Q: How does a binder grip a surface where positive charges sit beside exposed aromatic rings and backbone groups that need hydrogen bonds? The target is a DUF4189 domain-containing protein from Gordonia asplenii.

Target sequence: MNLNIKRALTGGLLAMAASGAMLVPAQASAASNHWGAISYSPSTHAWGTAINFSSAGDARYVAKDKCGQSDCQVMTLNDNCGALVRNTSTNAFWWAYAPTRTAARAQAFEFAGWNPNTVLLTSTCVGD

Starting nanobody: EVQLVESGGGLVQAGGSLRLSCVASGIILILQNMAWYRQPPGNERDWVATIEDEFTDYADSVKGRFTVSRDNAKNTLYLQMNSLEPEDTATYYCWDQQRQIWGQGTLVTVSS

Modelled complex:
Amino acid sequence: MNLNIKRALTGGLLAMAASGAMLVPAQASAASNHWGAISYSPSTHAWGTAINFSSAGDARYVAKDKCGQSDCQVMTLNDNCGALVRNTSTNAFWWAYAPTRTAARAQAFEFAGWNPNTVLLTSTCVGD
Amino acid sequence: EVQLVESGGGLVQAGGSLRLSCVASGIILILQNMAWYRQPPGNERDWVATIEDEFTDYADSVKGRFTVSRDNAKNTLYLQMNSLEPEDTATYYCWDQQRQIWGQGTLVTVSS
């Protein structure tokens, strides 16, 4: 699977006039690195994040390594934002991604039904 | 109401193959974050594989032998199981992480 082939969003909108250095493929600044990930361990509630990687595999690996547990699961970000929430009474978790931080948070809580014991564990965006 | 229904389990000899299906009914949206779990007789339910968007992960015990895949047009999640071992004997469940829903399970028995 090649970068960005399956996603509706192309993360690589390069602004030629405003950010010339951002037009250099593979040597790009953080703004041209389109991949991130959030990782979470349901058994321990550990988590990790990674952003601004040039490959999805690297972002996923780094997030999983920061999560640090054998059961760490991963959600991938492609030029978007993610949020991770957990119900502290049941330990169920939800996550979502969206074009903005506010939308990603709202979607994750919506998946959780806005249950009163649900807390935000982390939220991050590619480009942060 | 959303339901998940597994099928494709059965009795197979060691070294054989099976393909499990999990059909989602009542779901209109893409099955974005799905997993397979298994429960060996007398044991806890163990994670087997996850598919998240285009990415997959596997438990070490099944890596290289099992492949998870998805056909969104059919609302179906698959688990291709090759090189089956007696230790793979279990009831296999699909799981929808977003909706927190289990299927009813399908039994796989691997004989020596």
């Amino acid at each position: 699977m090649n970068l960005n082939i399956k996603r509706a969003l192309t993360g690589g909108l390069l602004a030629m006039a405003a950010s010339g250095a951002m037009l250099v493929p593979a040597q790009a600044s953080a703004a041209s690195n389109h991949w991130g990930a959030i990782s979470y361990s349901p058994s321990t509630h550990a988590w990790g994040t990674a952003i601004n990687f040039s490959s999805a595999g690297d972002a996923r690996y780094v997030a999983k390594d920061k999560c640090g547990q054998s059961d760490c699961q991963v959600m991938t970000l492609n030029d978007n934002c993610g949020a991770l929430v957990r119900n502290t009474s049941t330990n169920a978790f939800w996550w979502a991604y969206a074009p903005t931080r506010t939308a990603a948070r709202a979607q994750a809580f919506e998946f959780a039904g806005w249950n009163p014991n649900t807390v935000l564990l982390t939220s991050t965006c590619v480009g942060d | 109401e959303v339901q998940l229904v597994e099928s494709g389990g059965g009795l197979v000899q060691a070294g054989g193959s099976l393909r499990l299906s999990c059909v989602a009914s009542g779901i209109i949206l893409i099955l974005q974050n799905m997993a397979w779990y298994r429960q060996p007789p007398g044991n806890e339910r163990d994670w087997v594989a996850t598919i998240e968007d285009e990415f997959t992960d596997y438990a070490d015990s099944v890596k290289g032998r099992f492949t998870v895949s998805r056909d969104n047009a059919k609302n179906t999640l698959y688990l291709q199981m090759n090189s089956l071992e007696p230790e793979d004997t279990a009831t296999y469940y699909c799981w929808d992480q977003q909706r927190q829903i289990w299927g009813q399970g399908t039994l796989v028995t691997v004989s020596s």

A: It needs to cover nonpolar patches while giving buried polar groups a partner. This nanobody starts out using mainly CDR2 and CDR3. All structures and changes in binding here are computed, not measured. Numbering runs sequentially along each chain.

Q: The first step is p.Gln100Arg, in CDR3. True or false: it binds less well than the start.

A: True, predicted binding is far worse. Binder Gln100 hydrogen-bonds to the backbone of target Phe93 and rests against target Trp94. With arginine, no reliable binding arrangement emerges; a longer, charged side chain may fit poorly there. The start remains the working design.

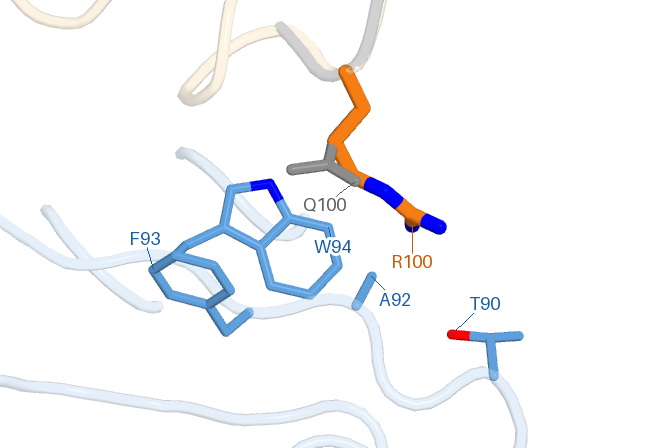
The p.Gln100Arg mutation laid onto the earlier pose, with the old side chain gray, the new one orange, and target residues including Phe93 and Trp94 blue. Throughout, dashed lines are the polar contacts of just the one model drawn; only those that persist from model to model count as bonds in the text.

Q: Is p.Phe55Leu, in CDR2, worth synthesizing for tighter binding?

A: No, it is predicted to bind far worse. Binder Phe55 lies against target Ala56, Arg60 and Thr76, whereas the variant cannot be placed with confidence. Leucine is also hydrophobic, so the ring's size or flat shape probably matters.

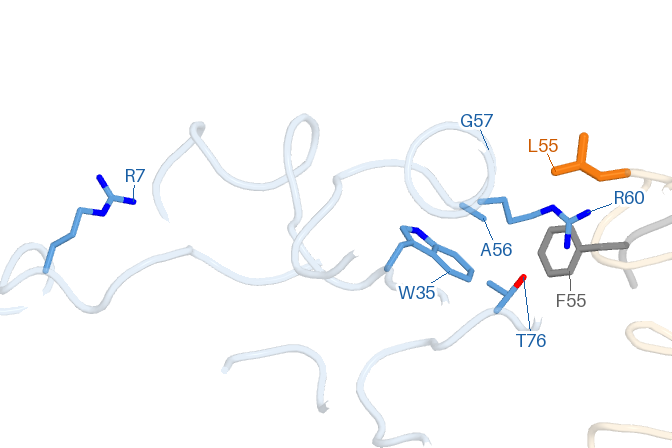
The p.Phe55Leu mutation with target Trp35, Ala56, Arg60 and Thr76.

Q: Is p.Phe55Asp bad news for binding?

A: Yes, the predicted loss is large. Aspartate could in principle pair with target Arg60, but no dependable complex results. Charge apparently cannot replace the ring's packing.

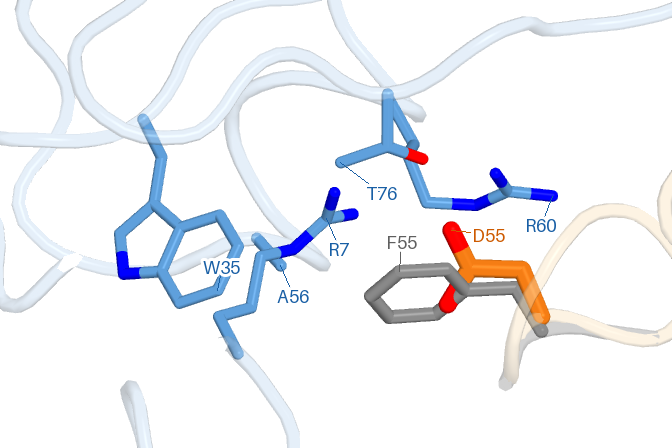
The p.Phe55Asp mutation overlaid on the earlier pose, with target Ala56, Arg60 and Thr76.

Q: If p.Met34Ile/p.Gln97Asn, in CDR1 and CDR3, were the only difference, would binding stay the same?

A: No, it is predicted to increase. Binder position 34 has no steady target contact before or after. The shorter Asn97 keeps glutamine's packing and hydrogen bond at target Phe93, while binder Gln100 loses its own bond to that residue's backbone. These contacts don't explain the gain, and neither mutation can be credited alone. Both enter the working design.

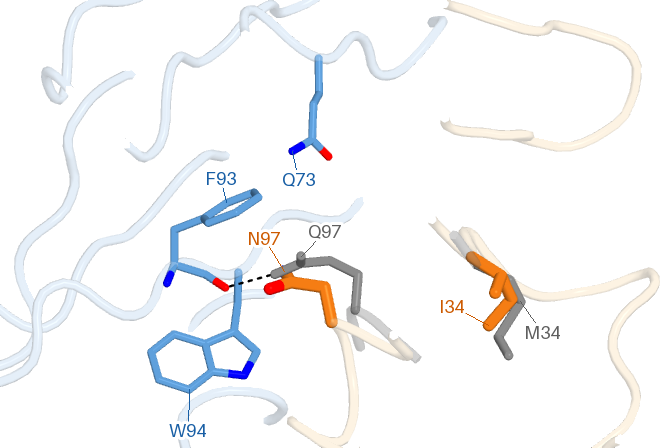
The p.Met34Ile/p.Gln97Asn pair with target Gln73, Phe93 and Trp94.

Q: Does p.Asp53Glu/p.Phe55Leu, both in CDR2, retain, exceed or fall short of the working design's binding?

A: It falls far short in the prediction. Beforehand, binder Asp53 only grazes target Tyr97 and binder Phe55 is packed in place; afterwards, the docking is uncertain. Leucine alone was already costly, so it is the likelier cause.

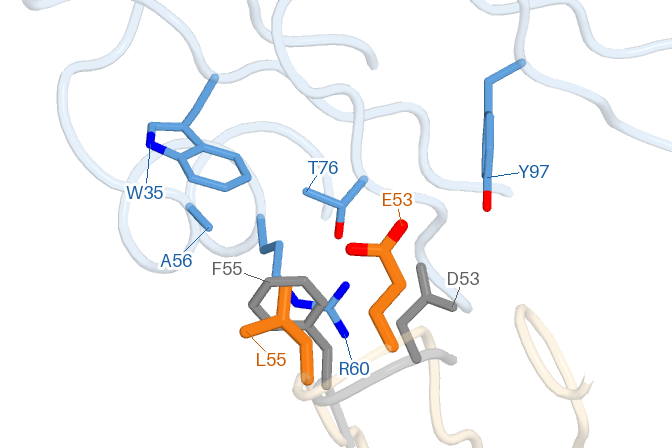
The p.Asp53Glu/p.Phe55Leu pair with target Ala56, Arg60, Thr76 and Tyr97.

Q: Is p.Ala59Gly, in CDR2, worse at binding than the working design?

A: No, it is predicted to be better. Binder Ala59 just brushes target Ser70, and glycine makes no lasting contact, so the contacts offer no explanation. Extra backbone freedom might help the loop settle. The mutation is kept.

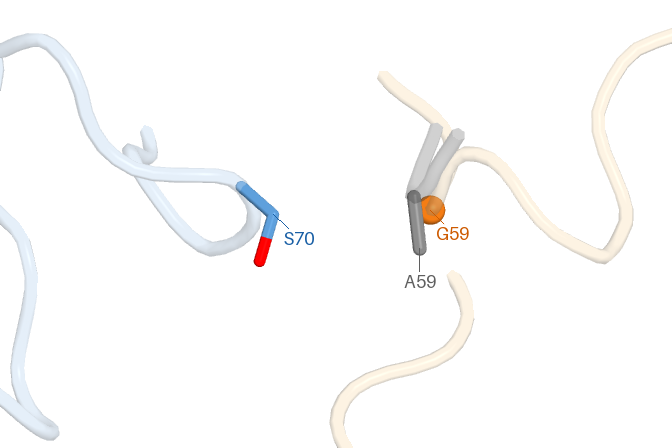
The p.Ala59Gly mutation with target Ser70.

Q: True or false: with p.Phe55Ser, the nanobody no longer binds as well as the working design.

A: True, modelled binding drops sharply, leaving no trustworthy placement. Small, polar serine presumably cannot fill the ring's space against target Ala56, Arg60 and Thr76.

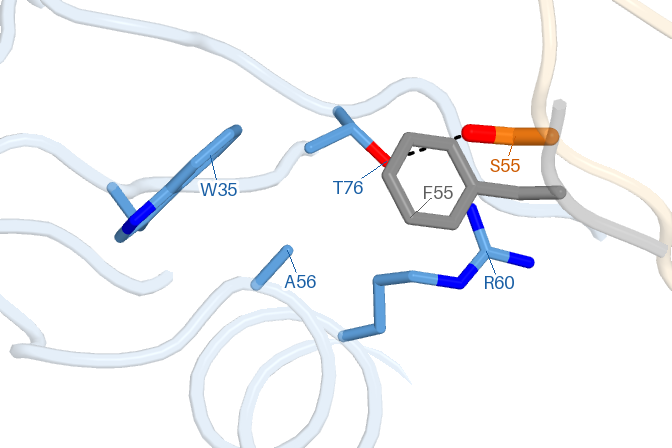
The p.Phe55Ser mutation with target Trp35, Ala56, Arg60 and Thr76.

Q: Is p.Phe55Glu worth making if I want a tighter binder?

A: No, it is expected to bind far worse. Glutamate has more reach than aspartate toward target Arg60, yet it too yields no convincing complex, probably because the ring's packing is gone.

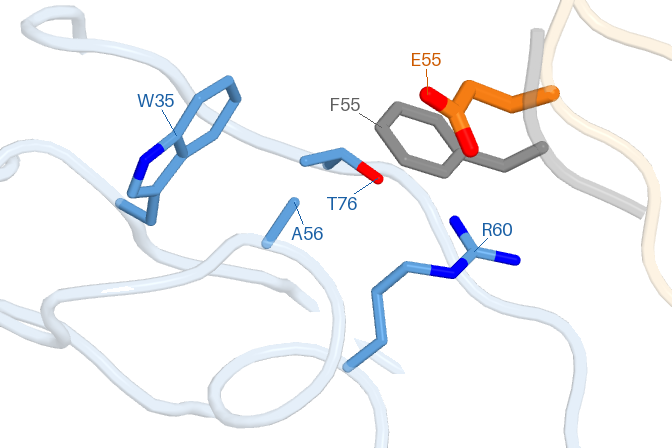
The p.Phe55Glu mutation beside target Trp35, Ala56, Arg60 and Thr76.

Q: Is p.Phe55Leu bad news on the current working design?

A: Yes, predicted binding is again far weaker, with no clear arrangement replacing the phenylalanine contacts. The mutations adopted elsewhere do not seem to make the ring dispensable.

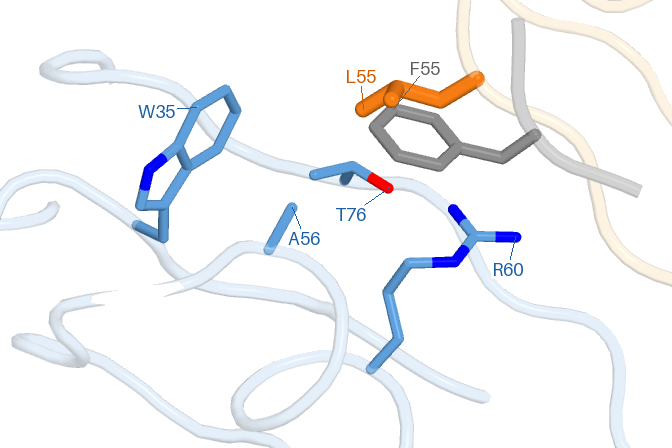
The p.Phe55Leu mutation near target Trp35, Ala56, Arg60 and Thr76.

Q: If p.Tyr58Val, in CDR2, were the only change, would binding remain the same?

A: Yes, about the same by prediction. Tyrosine and valine both merely skim target Lys64, which suggests this ring contributes little. The working design keeps tyrosine.

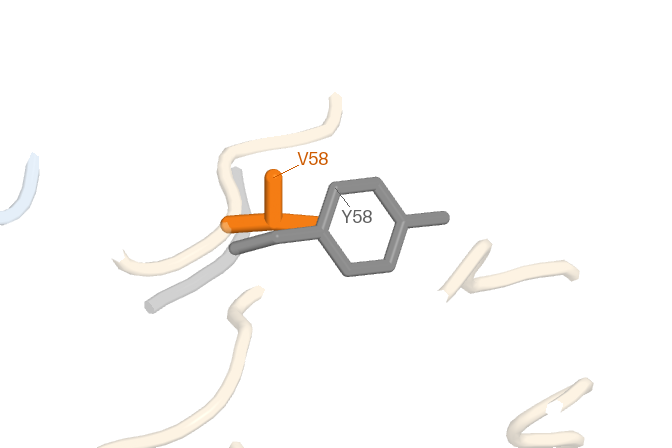
The p.Tyr58Val mutation, with no target residue close enough to draw.

Q: Does p.Thr50Val/p.Asp57Met, also in CDR2, retain, exceed or fall short of the working design's binding?

A: It is computed to fall far short. Binder Thr50 hydrogen-bonds to target Gln73, and binder Asp57 forms salt bridges with target Arg60 and Lys64. The variant has no reliable pose. Losing the hydroxyl, the charge or both may be responsible; this step cannot separate them.

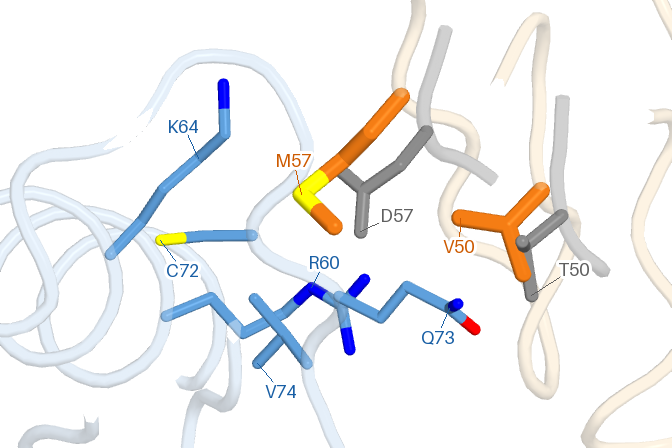
The p.Thr50Val/p.Asp57Met pair with target Arg60, Lys64, Gln73 and Val74.

Q: Is p.Glu52Met, in the same loop, worse at binding than the working design?

A: No, it is predicted to be far better. Binder Glu52 forms a salt bridge with target Arg60, hydrogen-bonds to the side chain and backbone of target Thr76, and lies against that residue and Met75. Methionine gives up the polar bonds and nestles against target Met75 and Trp95.

Nearby, binder Asp53 now presses on target Tyr97 and the backbone of binder Thr56 bonds to target Arg60, though binder Asp57 loses its bridge to target Lys64. A flexible nonpolar chain plausibly suits this patch better than a carboxylate, which is costly to strip of water. Met52 joins the working design.

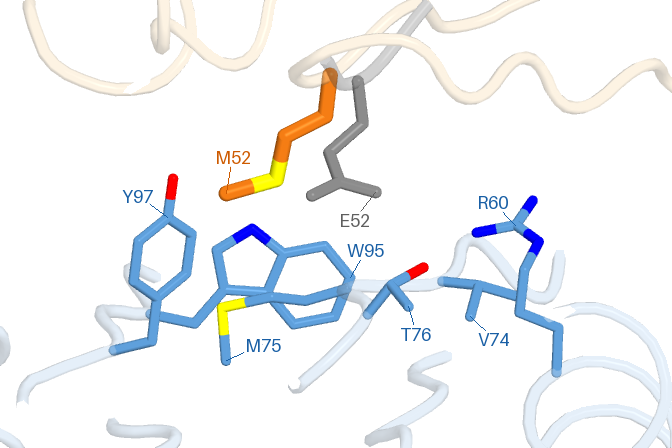
The p.Glu52Met mutation with target Arg60, Met75, Thr76 and Trp95.

Q: True or false: p.Leu31Pro, in CDR1, weakens binding.

A: False, predicted binding is about as good. Neither residue makes steady contact with the target. Binder Asp57 regains its bridge to target Lys64 without evident benefit, and the mutation is not kept.

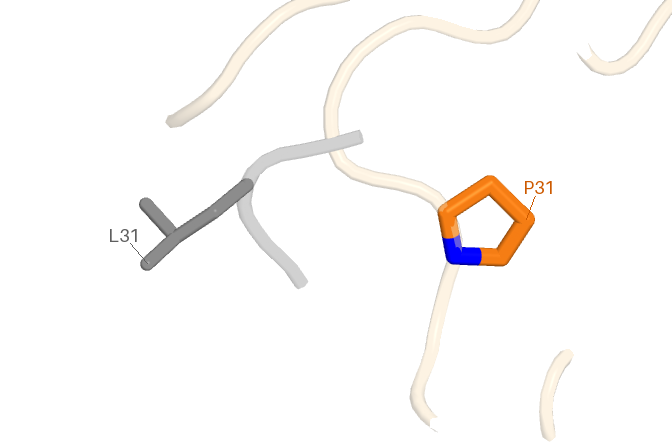
The p.Leu31Pro mutation, with the old binder laid onto the new pose and no target residue near enough to draw.

Q: Is p.Phe55Pro/p.Gln98Lys, spanning CDR2 and CDR3, worth synthesizing for tighter binding?

A: No, it is predicted to bind far worse. The nanobody shifts, and proline touches target Trp35 and Thr76, leaving Ala56 and Arg60. Binder Lys98 still meets target Phe111, but the backbone hydrogen bond from position 98 to target Trp94 disappears.

Binder Asn33 gains contacts with target Trp95 and Phe111, and binder Trp47 trades target Asp71 for Val74. Meanwhile, binder Thr50 loses target Gln73, and binder Met52 loses target Trp95. Earlier steps make the missing ring a suspect, though lysine may contribute.

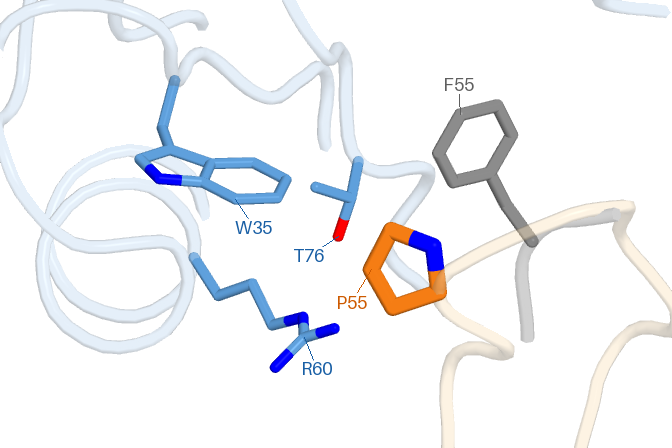
The p.Phe55Pro mutation, with the old binder laid onto the new pose, beside target Trp35, Arg60 and Thr76.

Q: Is p.Gly59His bad news for binding?

A: No, the prediction is neither good nor bad. Glycine at most brushes target Ser70, whereas histidine hydrogen-bonds to it and leans on both it and target Asp71. Binder Asp60 adds a backbone bond to target Ser70, but binder Tyr37 loses its bond to target Gln73. Gains and losses may cancel, so glycine stays.

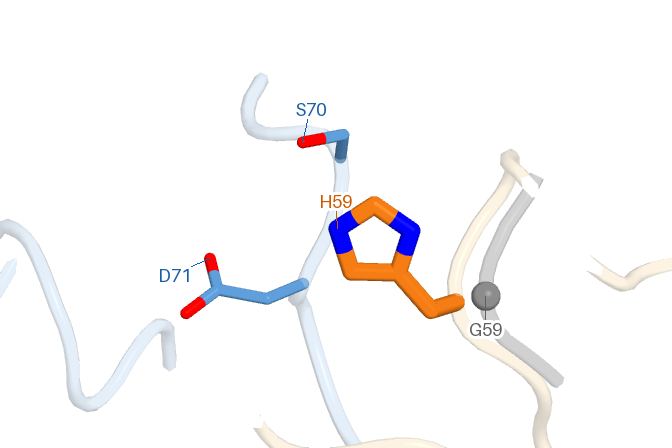
The p.Gly59His mutation with target Ser70 and Asp71.

Q: With p.Tyr58Lys as the only difference, would binding remain the same?

A: Yes, it is expected to be much the same. Like tyrosine, lysine hardly reaches target Lys64, so the like charges probably matter little. Binder Asp57 gains a hydrogen bond to the backbone of target Val74, with no clear payoff. The mutation is left out.

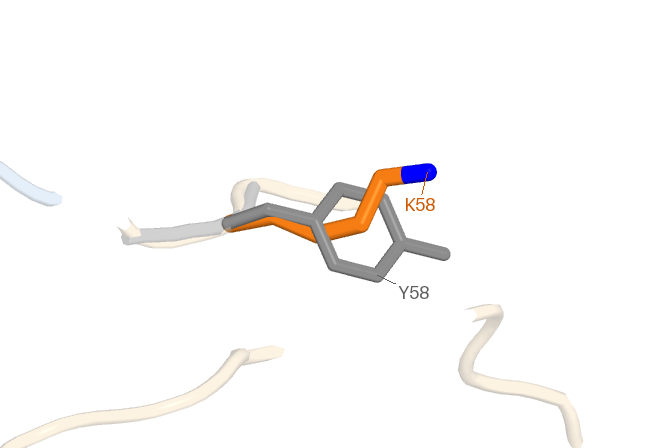
The p.Tyr58Lys mutation, with no target residue within drawing range.

Q: Which design comes out best overall?

A: The one carrying p.Met34Ile/p.Glu52Met/p.Ala59Gly/p.Gln97Asn, predicted to bind far better than the start, with a confidently modelled interface.

Final sequence: EVQLVESGGGLVQAGGSLRLSCVASGIILILQNIAWYRQPPGNERDWVATIMDEFTDYGDSVKGRFTVSRDNAKNTLYLQMNSLEPEDTATYYCWDNQRQIWGQGTLVTVSS

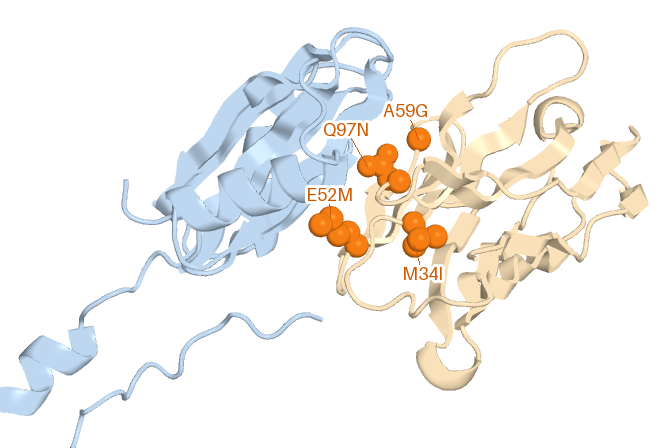
The final complex, with the target pale blue, the binder pale orange and side chains that differ from the start as orange spheres.

Q: What does this target want from a binder?

A: The predictions favor a CDR2 with phenylalanine at 55, against target Ala56, Arg60 and Thr76, and nonpolar methionine at 52, against target Met75 and Trp95. Polar partners surround them: binder Tyr37 and Thr50 for target Gln73, binder Asp53 for target Tyr97, and binder Asp57 for target Arg60. The binder's framework Trp47 covers target residues 71 to 73.

In CDR3, they favor neutral amides, with Asn97, Gln98 and Gln100 along target Phe93, Trp94 and Phe111. Binder Gly59 is favored over alanine, and Ile34 with Asn97 as a pair, while positions 31 and 58 tolerate the replacements tried. The predictions argue against removing the binder's ring at 55, putting arginine at 100, or making 50 and 57 nonpolar together.